# Substitutions in a nanobody designed against a mycobacterial TetR family regulator

Target sequence: MADLVAASGASIGSIYHHFGGKTELFLAMFEQMANAVDRRIEKTMREAGDGADPRRIFELHVRAYLAAMWENRRLARVLTSEDTPPGFEAARRGRMQAAFRHWMAVLELDRSVRGQLLRRVLVATIAESSLMVAECEDPDDVPAITDAAVEWIDRIIG

Starting nanobody sequence: QVQLQESGGGLVQAGGSLRLSCAASGRTYSINIMGWYRQAPGKERELVATITLGGRANYADSVRGRFTIARDNAKNTVYLQMNSLNPEDTAVYYCNAKAWYFARGEEEDYWGQGTQVTVSS

Modelled complex:
């Protein structure tokens, strides 16, 4: 919150009033982050060109998501902070998990209990990687985390 | 944005066949389902067939066994092979793509301009 107040030049009460409350502010900030993710996916997919296979399509989504988390890390830190409205953390996590599952649908993983576990492992891997990326102090750690996550995901899928 | 361009429509005699094509361009990376809908004059648009990125097809009961949907992911193109056509199949056929975006959290529909199929007796 202090960073948001400083960046806007407005009081905390004025910011809440403008957005209609703390919950509405956090929803607007989440929408801003989500739009940034979509823009980065578009850029990444456009630069990669057409005709990528399913594994490559999924990899590019993961790379784009982690890049967006780094590029927007101040916003990401606010959205994952301890000072969020009631229910926001569960809603944010649910949306992120839905997105990851949507992106991995291209892989057509089997529907057995083993495949269900695999999906959960992949979701956790992306989620934890994104938190590490958002907290990086050294920008050189970002590609190291990203490359490792992609490598491990690829090996886990087999 | 996704842009869809249909082709392959026309006039055909009952019992005949046509093959429709629909090429997607733009932000095709967001497309997970493509399909065909049709609309006869004065009627509501109705589903004909859909196909997922992995090739799983679904058909309306009225066309099952006569129509086949196929998808070429490398060309971002979907095809509808229509066999054993009858006059009730006469309609404008619309290509549909369902895309998913993180910011929306839900599917969005994109539509082509449509291609006329006319089946004469």
């Amino acid at each position: 919150m202090a960073d948001l107040v400083a960046a806007s030049g407005a009081s905390i009460g004025s910011i809440y009033h403008h957005f209609g409350g703390k919950t509405e502010l956090f929803l607007a900030m989440f929408e801003q982050m989500a739009n940034a993710v979509d823009r980065r996916i578009e850029k990444t997919m456009r630069e990669a060109g057409d005709g990528a296979d399913p594994r490559r399509i999924f990899e590019l989504h993961v790379r784009a998501y982690l890049a967006a988390m780094w590029e927007n890390r101040r916003l990401a830190r606010v959205l994952t902070s301890e000072d969020t409205p009631p229910g926001f953390e569960a809603a944010r996590r649910g949306r992120m998990q839905a997105a990851f599952r949507h992106w991995m649908a291209v892989l057509e993983l089997d529907r057995s209990v083993r495949g269900q576990l695999l999906r959960r492992v992949l979701v956790a891997t992306i989620a934890e990687s994104s938190l590490m990326v958002a907290e990086c102090e050294d920008p050189d750690d970002v590609p190291a985390i990203t490359d490792a996550a992609v490598e491990w995901i690829d090996r886990i899928i087999g | 944005q996704v842009q869809l361009q249909e082709s392959g429509g026309g006039l055909v005699q009952a019992g005949g066949s046509l093959r429709l094509s629909c090429a997607a361009s733009g932000r095709t990376y967001s497309i997970n389902i493509m399909g065909w809908y049709r609309q006869a004059p004065g009627k509501e648009r109705e589903l004909v067939a859909t196909i997922t990125l992995g090739g799983r097809a679904n058909y309306a009961d009225s066309v099952r066994g006569r129509f086949t949907i196929a998808r070429d992911n490398a060309k971002n193109t979907v095809y509808l092979q229509m066999n054993s056509l009858n006059p009730e199949d006469t309609a404008v056929y619309y290509c549909n793509a369902k895309a998913w975006y993180f910011a929306r959290g839900e599917e969005e529909d994109y539509w082509g301009q449509g291609t006329q199929v006319t089946v004469s007796s």

The target is a TetR family transcriptional regulator from Mycobacterium, and the site is largely helical. In the starting binder's CDR3, F102 lies against target F30, A34, V37, M96, A99 and W103, while its backbone hydrogen-bonds to target D38 and R95. Binder W100 and A103 flank it, and R27 and Y29 in CDR1 meet target E42. Numbering is sequential along each chain.

All structures and outcomes described here are computational predictions, not measurements. Each trial is compared with the parent sequence, the best design at that point.

## 1. G54R

G54R likely makes the binder neither tighter nor looser than the parent sequence. This CDR2 glycine has no persistent target contact, whereas arginine reaches target P54 and E108. The extra contact brings no evident benefit, and the substitution is not kept.

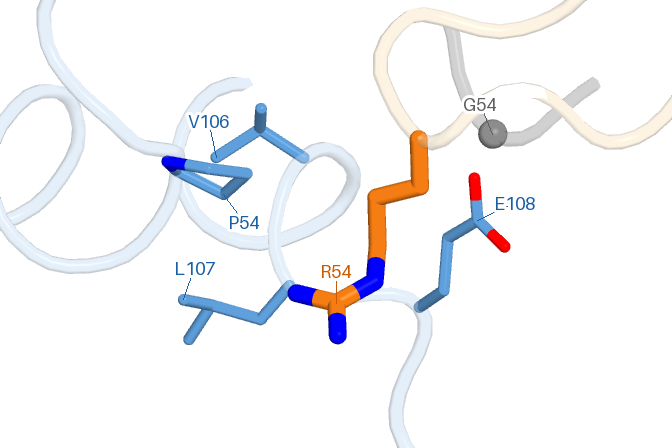
G54R is shown with the old residue in gray, the new side chain in orange and target P54, V106, L107 and E108 in blue. Dashes in these pictures mark polar contacts in a single prediction; only those that persist from model to model count as bonds in the text.

## 2. Y29F

For Y29F, the predicted change in binding is an increase. Phenylalanine preserves this CDR1 position's contacts with target E42 and M45 and adds R46. Removing the hydroxyl may let the ring settle more comfortably against the nonpolar portions of those side chains. Y29F is carried forward.

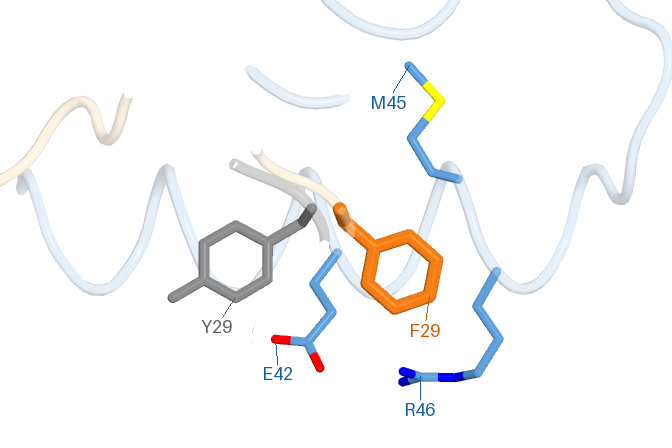
Y29F is shown with target E42, M45 and R46, the old binder superimposed on the new pose.

## 3. G54S and F102D

Carrying G54S and F102D, the binder is predicted to bind far worse than the parent sequence. Previously, G54 grazes target P54 and V106, and F102 occupies the hydrophobic patch around target V37, A99 and W103. The variant cannot be placed reliably. Putting a carboxylate on that patch is the likelier cause, although the substitutions are not separated. Both are dropped.

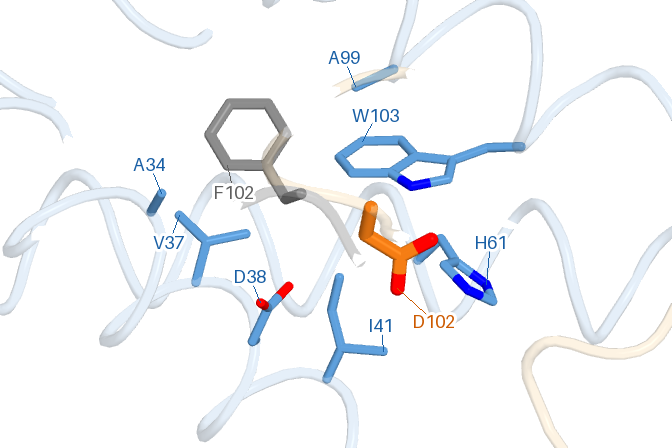
F102D is shown among target residues including A34, V37, D38, A99 and W103.

## 4. L53I

The binder is altered by L53I, and its predicted grip stays about the same. Leucine in CDR2 rests against target I57; isoleucine touches both I57 and V106. Binder F29 also gains contact with target D38 and I41. Either aliphatic isomer appears acceptable, and the parent sequence retains leucine.

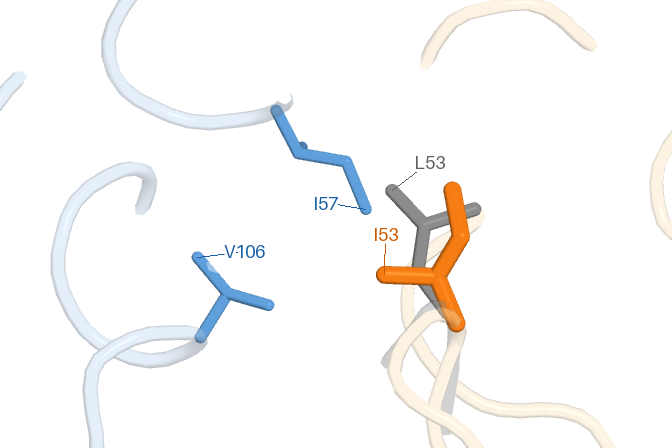
L53I is shown beside target I57 and V106.

## 5. A103S

A103S likely makes the binder tighter than the parent sequence. Like alanine, serine lies against target A34 and N35, but it adds side-chain hydrogen bonds to N35 and D38. Its backbone bond to target D38 persists, that to R95 is absent here, and binder F29 gains contact with target I41. The small hydroxyl plausibly satisfies polar neighbours without crowding CDR3. A103S is kept.

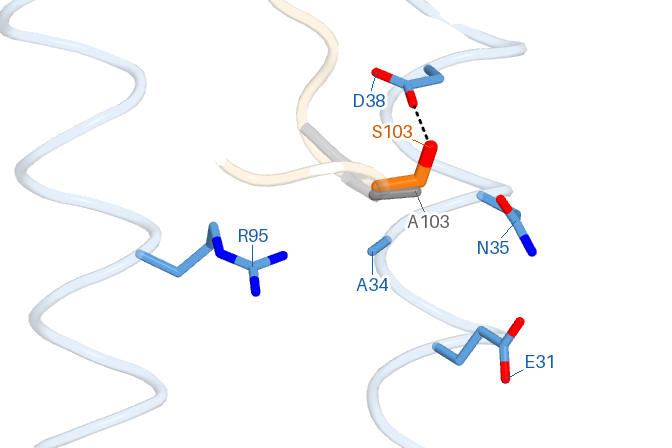
A103S is shown with target E31, A34, N35, D38 and R95.

## 6. G54A and W100Y

With G54A and W100Y, computed binding increases. Position 54 exchanges glancing contact with target P54 and V106 for contact with E108. Tyrosine at 100 keeps an aromatic ring against target A99 and H102 but gives up A98. Binder A74 loses target D50, and binder F102 loses target Y65. The contacts do not reveal which substitution helps, and both enter the parent sequence.

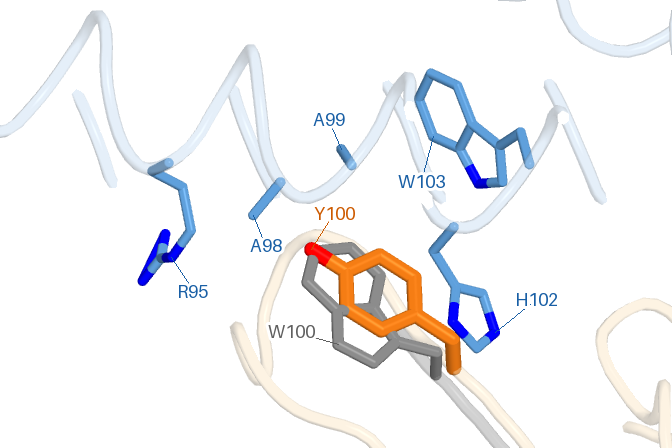
W100Y is shown with target R95, A98, A99, H102 and W103.

## 7. L53A and F102S

Carrying L53A and F102S, the binder is expected to bind far worse. Alanine at 53 no longer reaches target I57 or V106. Serine at 102 hydrogen-bonds to target D38 and, through its backbone, to D38 and R95, but the ring's nonpolar contacts vanish. Polar bonds apparently cannot compensate for the packing lost at the two positions. Neither substitution is kept.

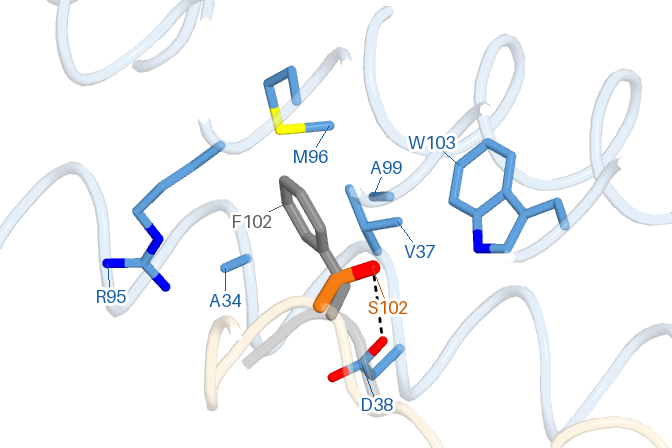
F102S is shown among target residues including V37, D38, R95 and W103.

## 8. F29L and Y100R

F29L and Y100R alter the binder together, and its modelled grip loosens greatly. In the parent sequence, F29 meets target I41, E42 and M45, and Y100 meets target A99 and H102. The variant has no dependable placement, so its contacts are unknown. Losing both rings may deprive CDR1 and CDR3 of support at once. The pair is discarded.

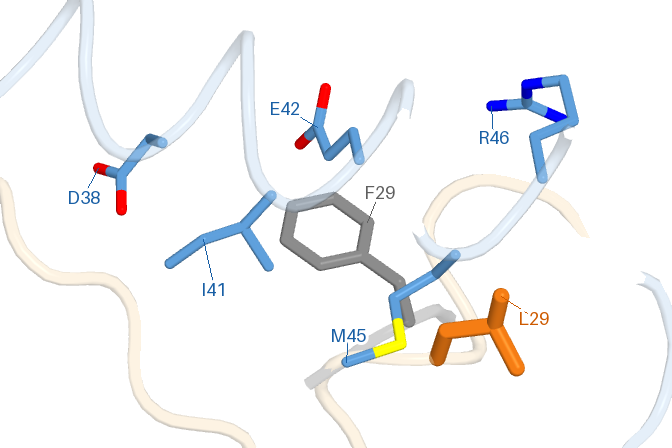
F29L is shown with target D38, I41, E42, M45 and R46.

## 9. Y101T

Y101T likely leaves the binder about as tight as the parent sequence. This CDR3 tyrosine only brushes target D38, whereas threonine sits against it. Meanwhile, the salt bridge from binder R27 to target E42 disappears. The changes may offset each other, and Y101 stays.

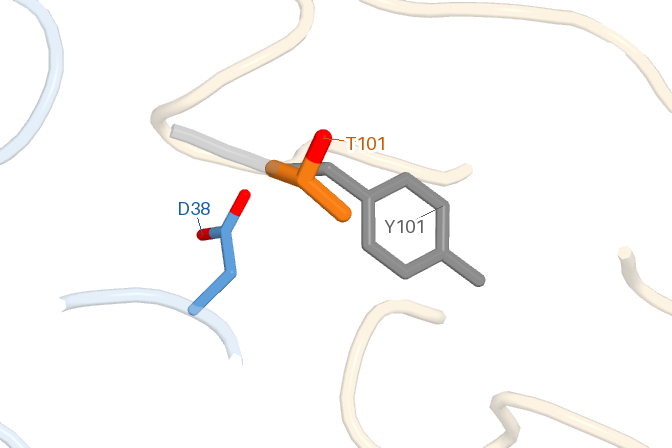
Y101T is shown beside target D38.

## 10. N32D and R56E

For N32D with R56E, the predicted change in binding is a decrease. In CDR1, position 32 trades marginal contact with target A105 and V106 for packing and a hydrogen bond with H102. In CDR2, the salt bridge from R56 to target E108 gives way to two neighbouring negative charges, and binder T52 loses its hydrogen bond to the same glutamate. Repulsion plausibly outweighs any gain, and both substitutions are dropped.

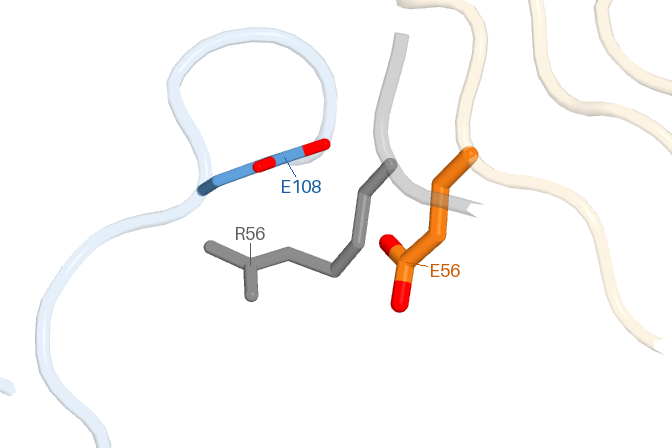
R56E is shown beside target E108.

## 11. F29L

Carrying F29L alone, the binder is predicted to bind worse. Leucine retains target M45 but loses I41 and E42, suggesting that a broad ring covers this helix better. The decline is smaller than in trial 8, which implies that Y100R contributes there. F29 is retained.

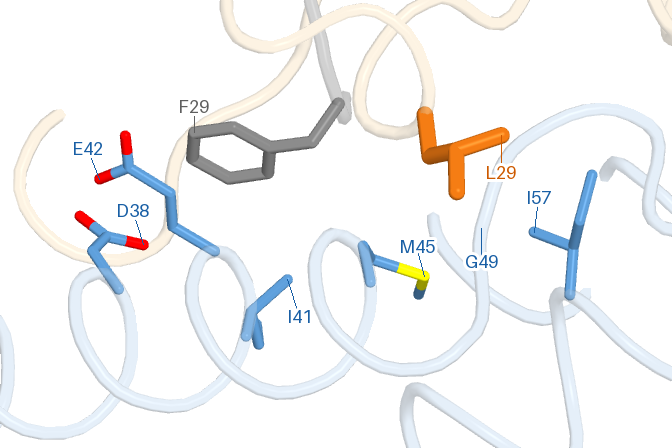
F29L is shown among target residues including I41, E42 and M45.

## 12. S30G and E107P

The binder receives S30G and E107P, and its predicted grip tightens. Position 30 has no persistent target contact before or after. In CDR3, proline rests on target H102, which glutamate only skims. Binder Y100 gains target W103 and framework A74 regains target D50, while binder F29 loses target M45. Proline may stiffen the loop and glycine may relax CDR1, but neither is tested alone. Both are carried forward.

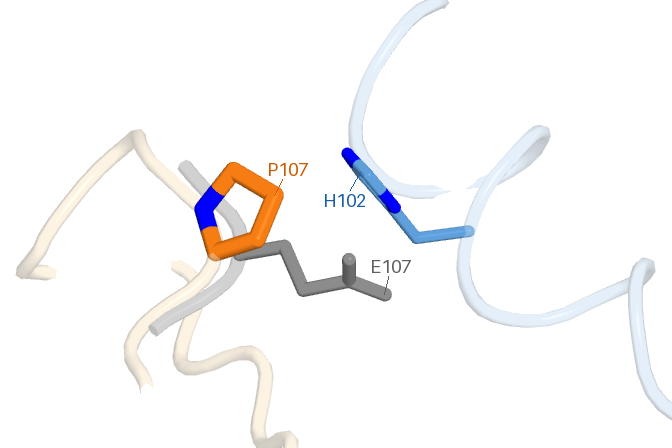
E107P is shown beside target H102.

## 13. R27Y and Y100K

R27Y with Y100K likely makes a far looser binder. The pair removes the charge that bridges to target E42 and the ring that covers target A99, H102 and W103. No reliable binding arrangement emerges, and either loss could be responsible. The parent sequence stands.

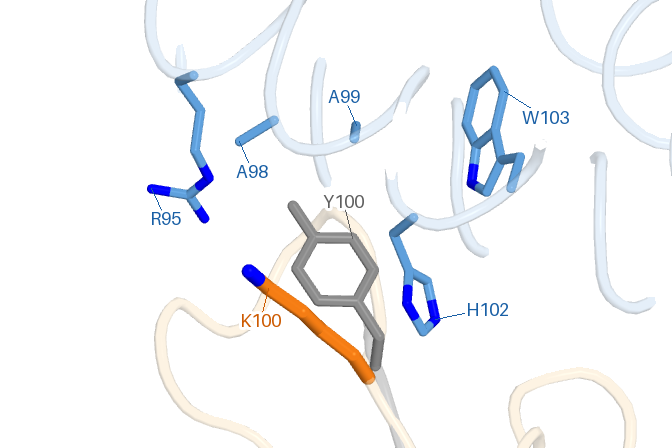
Y100K is shown with target R95, A98, A99, H102 and W103.

## 14. R27K and Y100E

With R27K and Y100E, computed binding decreases. Lysine, though still positive, does not maintain the salt bridge to target E42. Glutamate touches and hydrogen-bonds to target H102 but leaves A99 and W103. Among other shifts, binder S103 loses its bond to target N35, and binder P107 leaves target H102. The new polar contact seems insufficient to offset these losses, and neither substitution is kept.

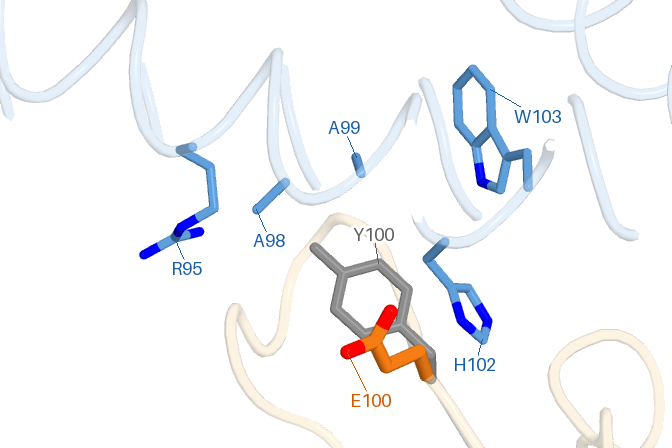
Y100E is shown with target R95, A98, A99, H102 and W103.

## 15. Y101L

Carrying Y101L, the binder is predicted to bind far worse. Leucine makes fuller contact with target D38 than tyrosine does, and binder A74 loses target D50. These contacts do not explain so large a decline, particularly as threonine also meets target D38 and is tolerated in an earlier parent sequence. Y101 is retained.

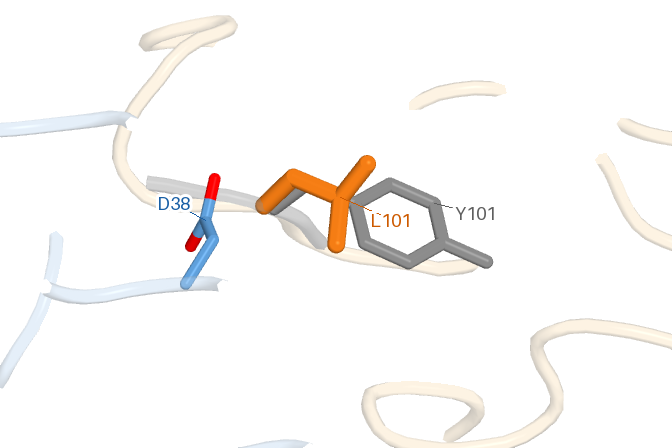
Y101L is shown beside target D38.

## 16. R56Q and Y101S

The binder is altered by R56Q and Y101S, and its expected grip loosens sharply. Glutamine scarcely reaches target E108, against which arginine rests, while serine turns a faint contact with target D38 into a hydrogen bond. Losing a complementary charge or changing the shape of CDR3 could contribute, but the contacts leave the size of the effect unexplained. Both are discarded.

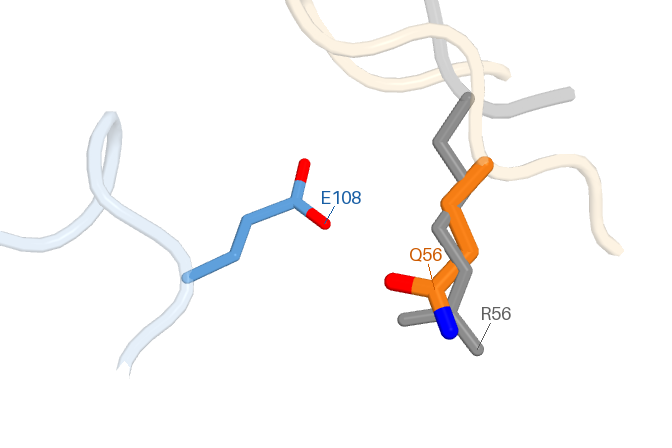
R56Q is shown beside target E108.

## 17. F102E

F102E likely makes the binder far looser than the parent sequence. Phenylalanine nestles among target A34, V37, R95, A99 and W103, whereas the glutamate variant cannot be positioned with confidence. This single substitution isolates the importance of position 102. A carboxylate probably suits neither the hydrophobic patch nor nearby target D38, and F102 stays.

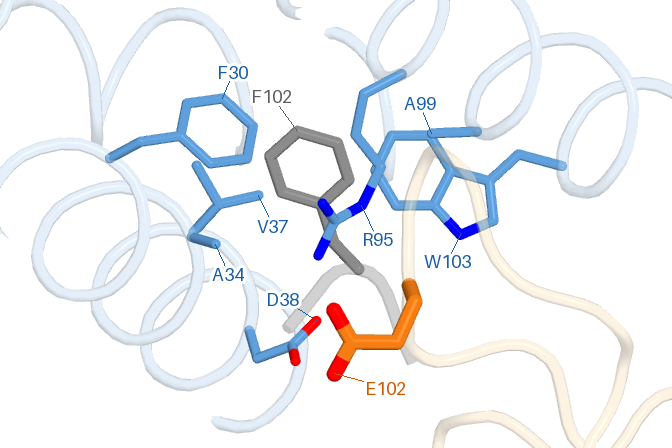
F102E is shown with target residues including F30, V37, D38 and W103, the variant superimposed on the earlier design's pose.

## 18. N32D and Y100R

For N32D with Y100R, the predicted change in binding is a decrease. Aspartate packs against and hydrogen-bonds to target H102, which asparagine only grazes. Arginine keeps target H102 but loses A99 and W103. Binder R27 gains a salt bridge to target D38, binder F102 exchanges target R95 for Y65, and binder P107 loses target H102. Added polar bonds again seem a poor replacement for aromatic packing, and the pair is dropped.

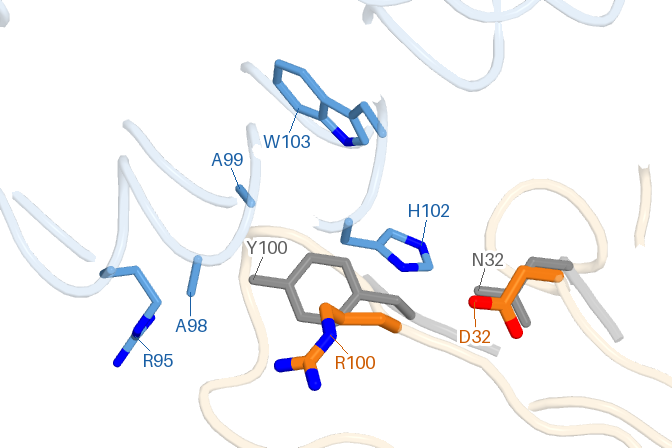
Y100R and N32D are shown with target R95, A98, A99, H102 and W103.

## The final design and what the target favors

The best design comes from trial 12 and carries Y29F, S30G, G54A, W100Y, A103S and E107P. It is predicted to bind far better than the starting nanobody, with a confidently modelled interface.

Final sequence: QVQLQESGGGLVQAGGSLRLSCAASGRTFGINIMGWYRQAPGKERELVATITLAGRANYADSVRGRFTIARDNAKNTVYLQMNSLNPEDTAVYYCNAKAYYFSRGEPEDYWGQGTQVTVSS

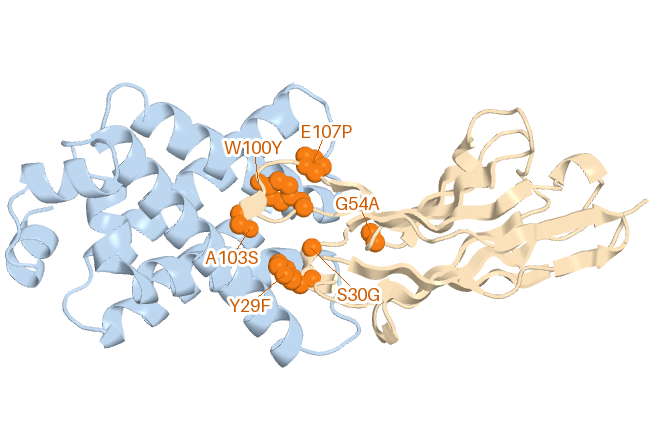
The final complex is shown with the target in pale blue, the binder in pale orange and side chains that differ from the start as orange spheres.

The predictions favor an interface built on aromatic side chains. Binder F102 anchors it among target A34, V37, R95, A99 and W103, with backbone hydrogen bonds to target D38 and R95. Binder Y100 covers target A99, H102 and W103. At binder position 29, beside target D38, I41 and E42, phenylalanine is preferred to both tyrosine and leucine.

Around this core, they favor a small hydroxyl at binder position 103 to engage target N35 and D38. The best design also keeps arginines at 27 and 56 facing target E42 and E108, with binder T52 hydrogen-bonded to the latter. Binder G30, A54, Y100 and P107 all arrive in paired substitutions, so their individual gains remain uncertain.

The predictions disfavor acidic or small polar residues at binder position 102, charged residues at 100 and an acid facing target E108, although much of that evidence also comes from pairs. They disfavor leucine at 101 as well, despite the original tyrosine's scant contact. Overall, they favor new hydrogen bonds when the existing packing and charge pairing are preserved.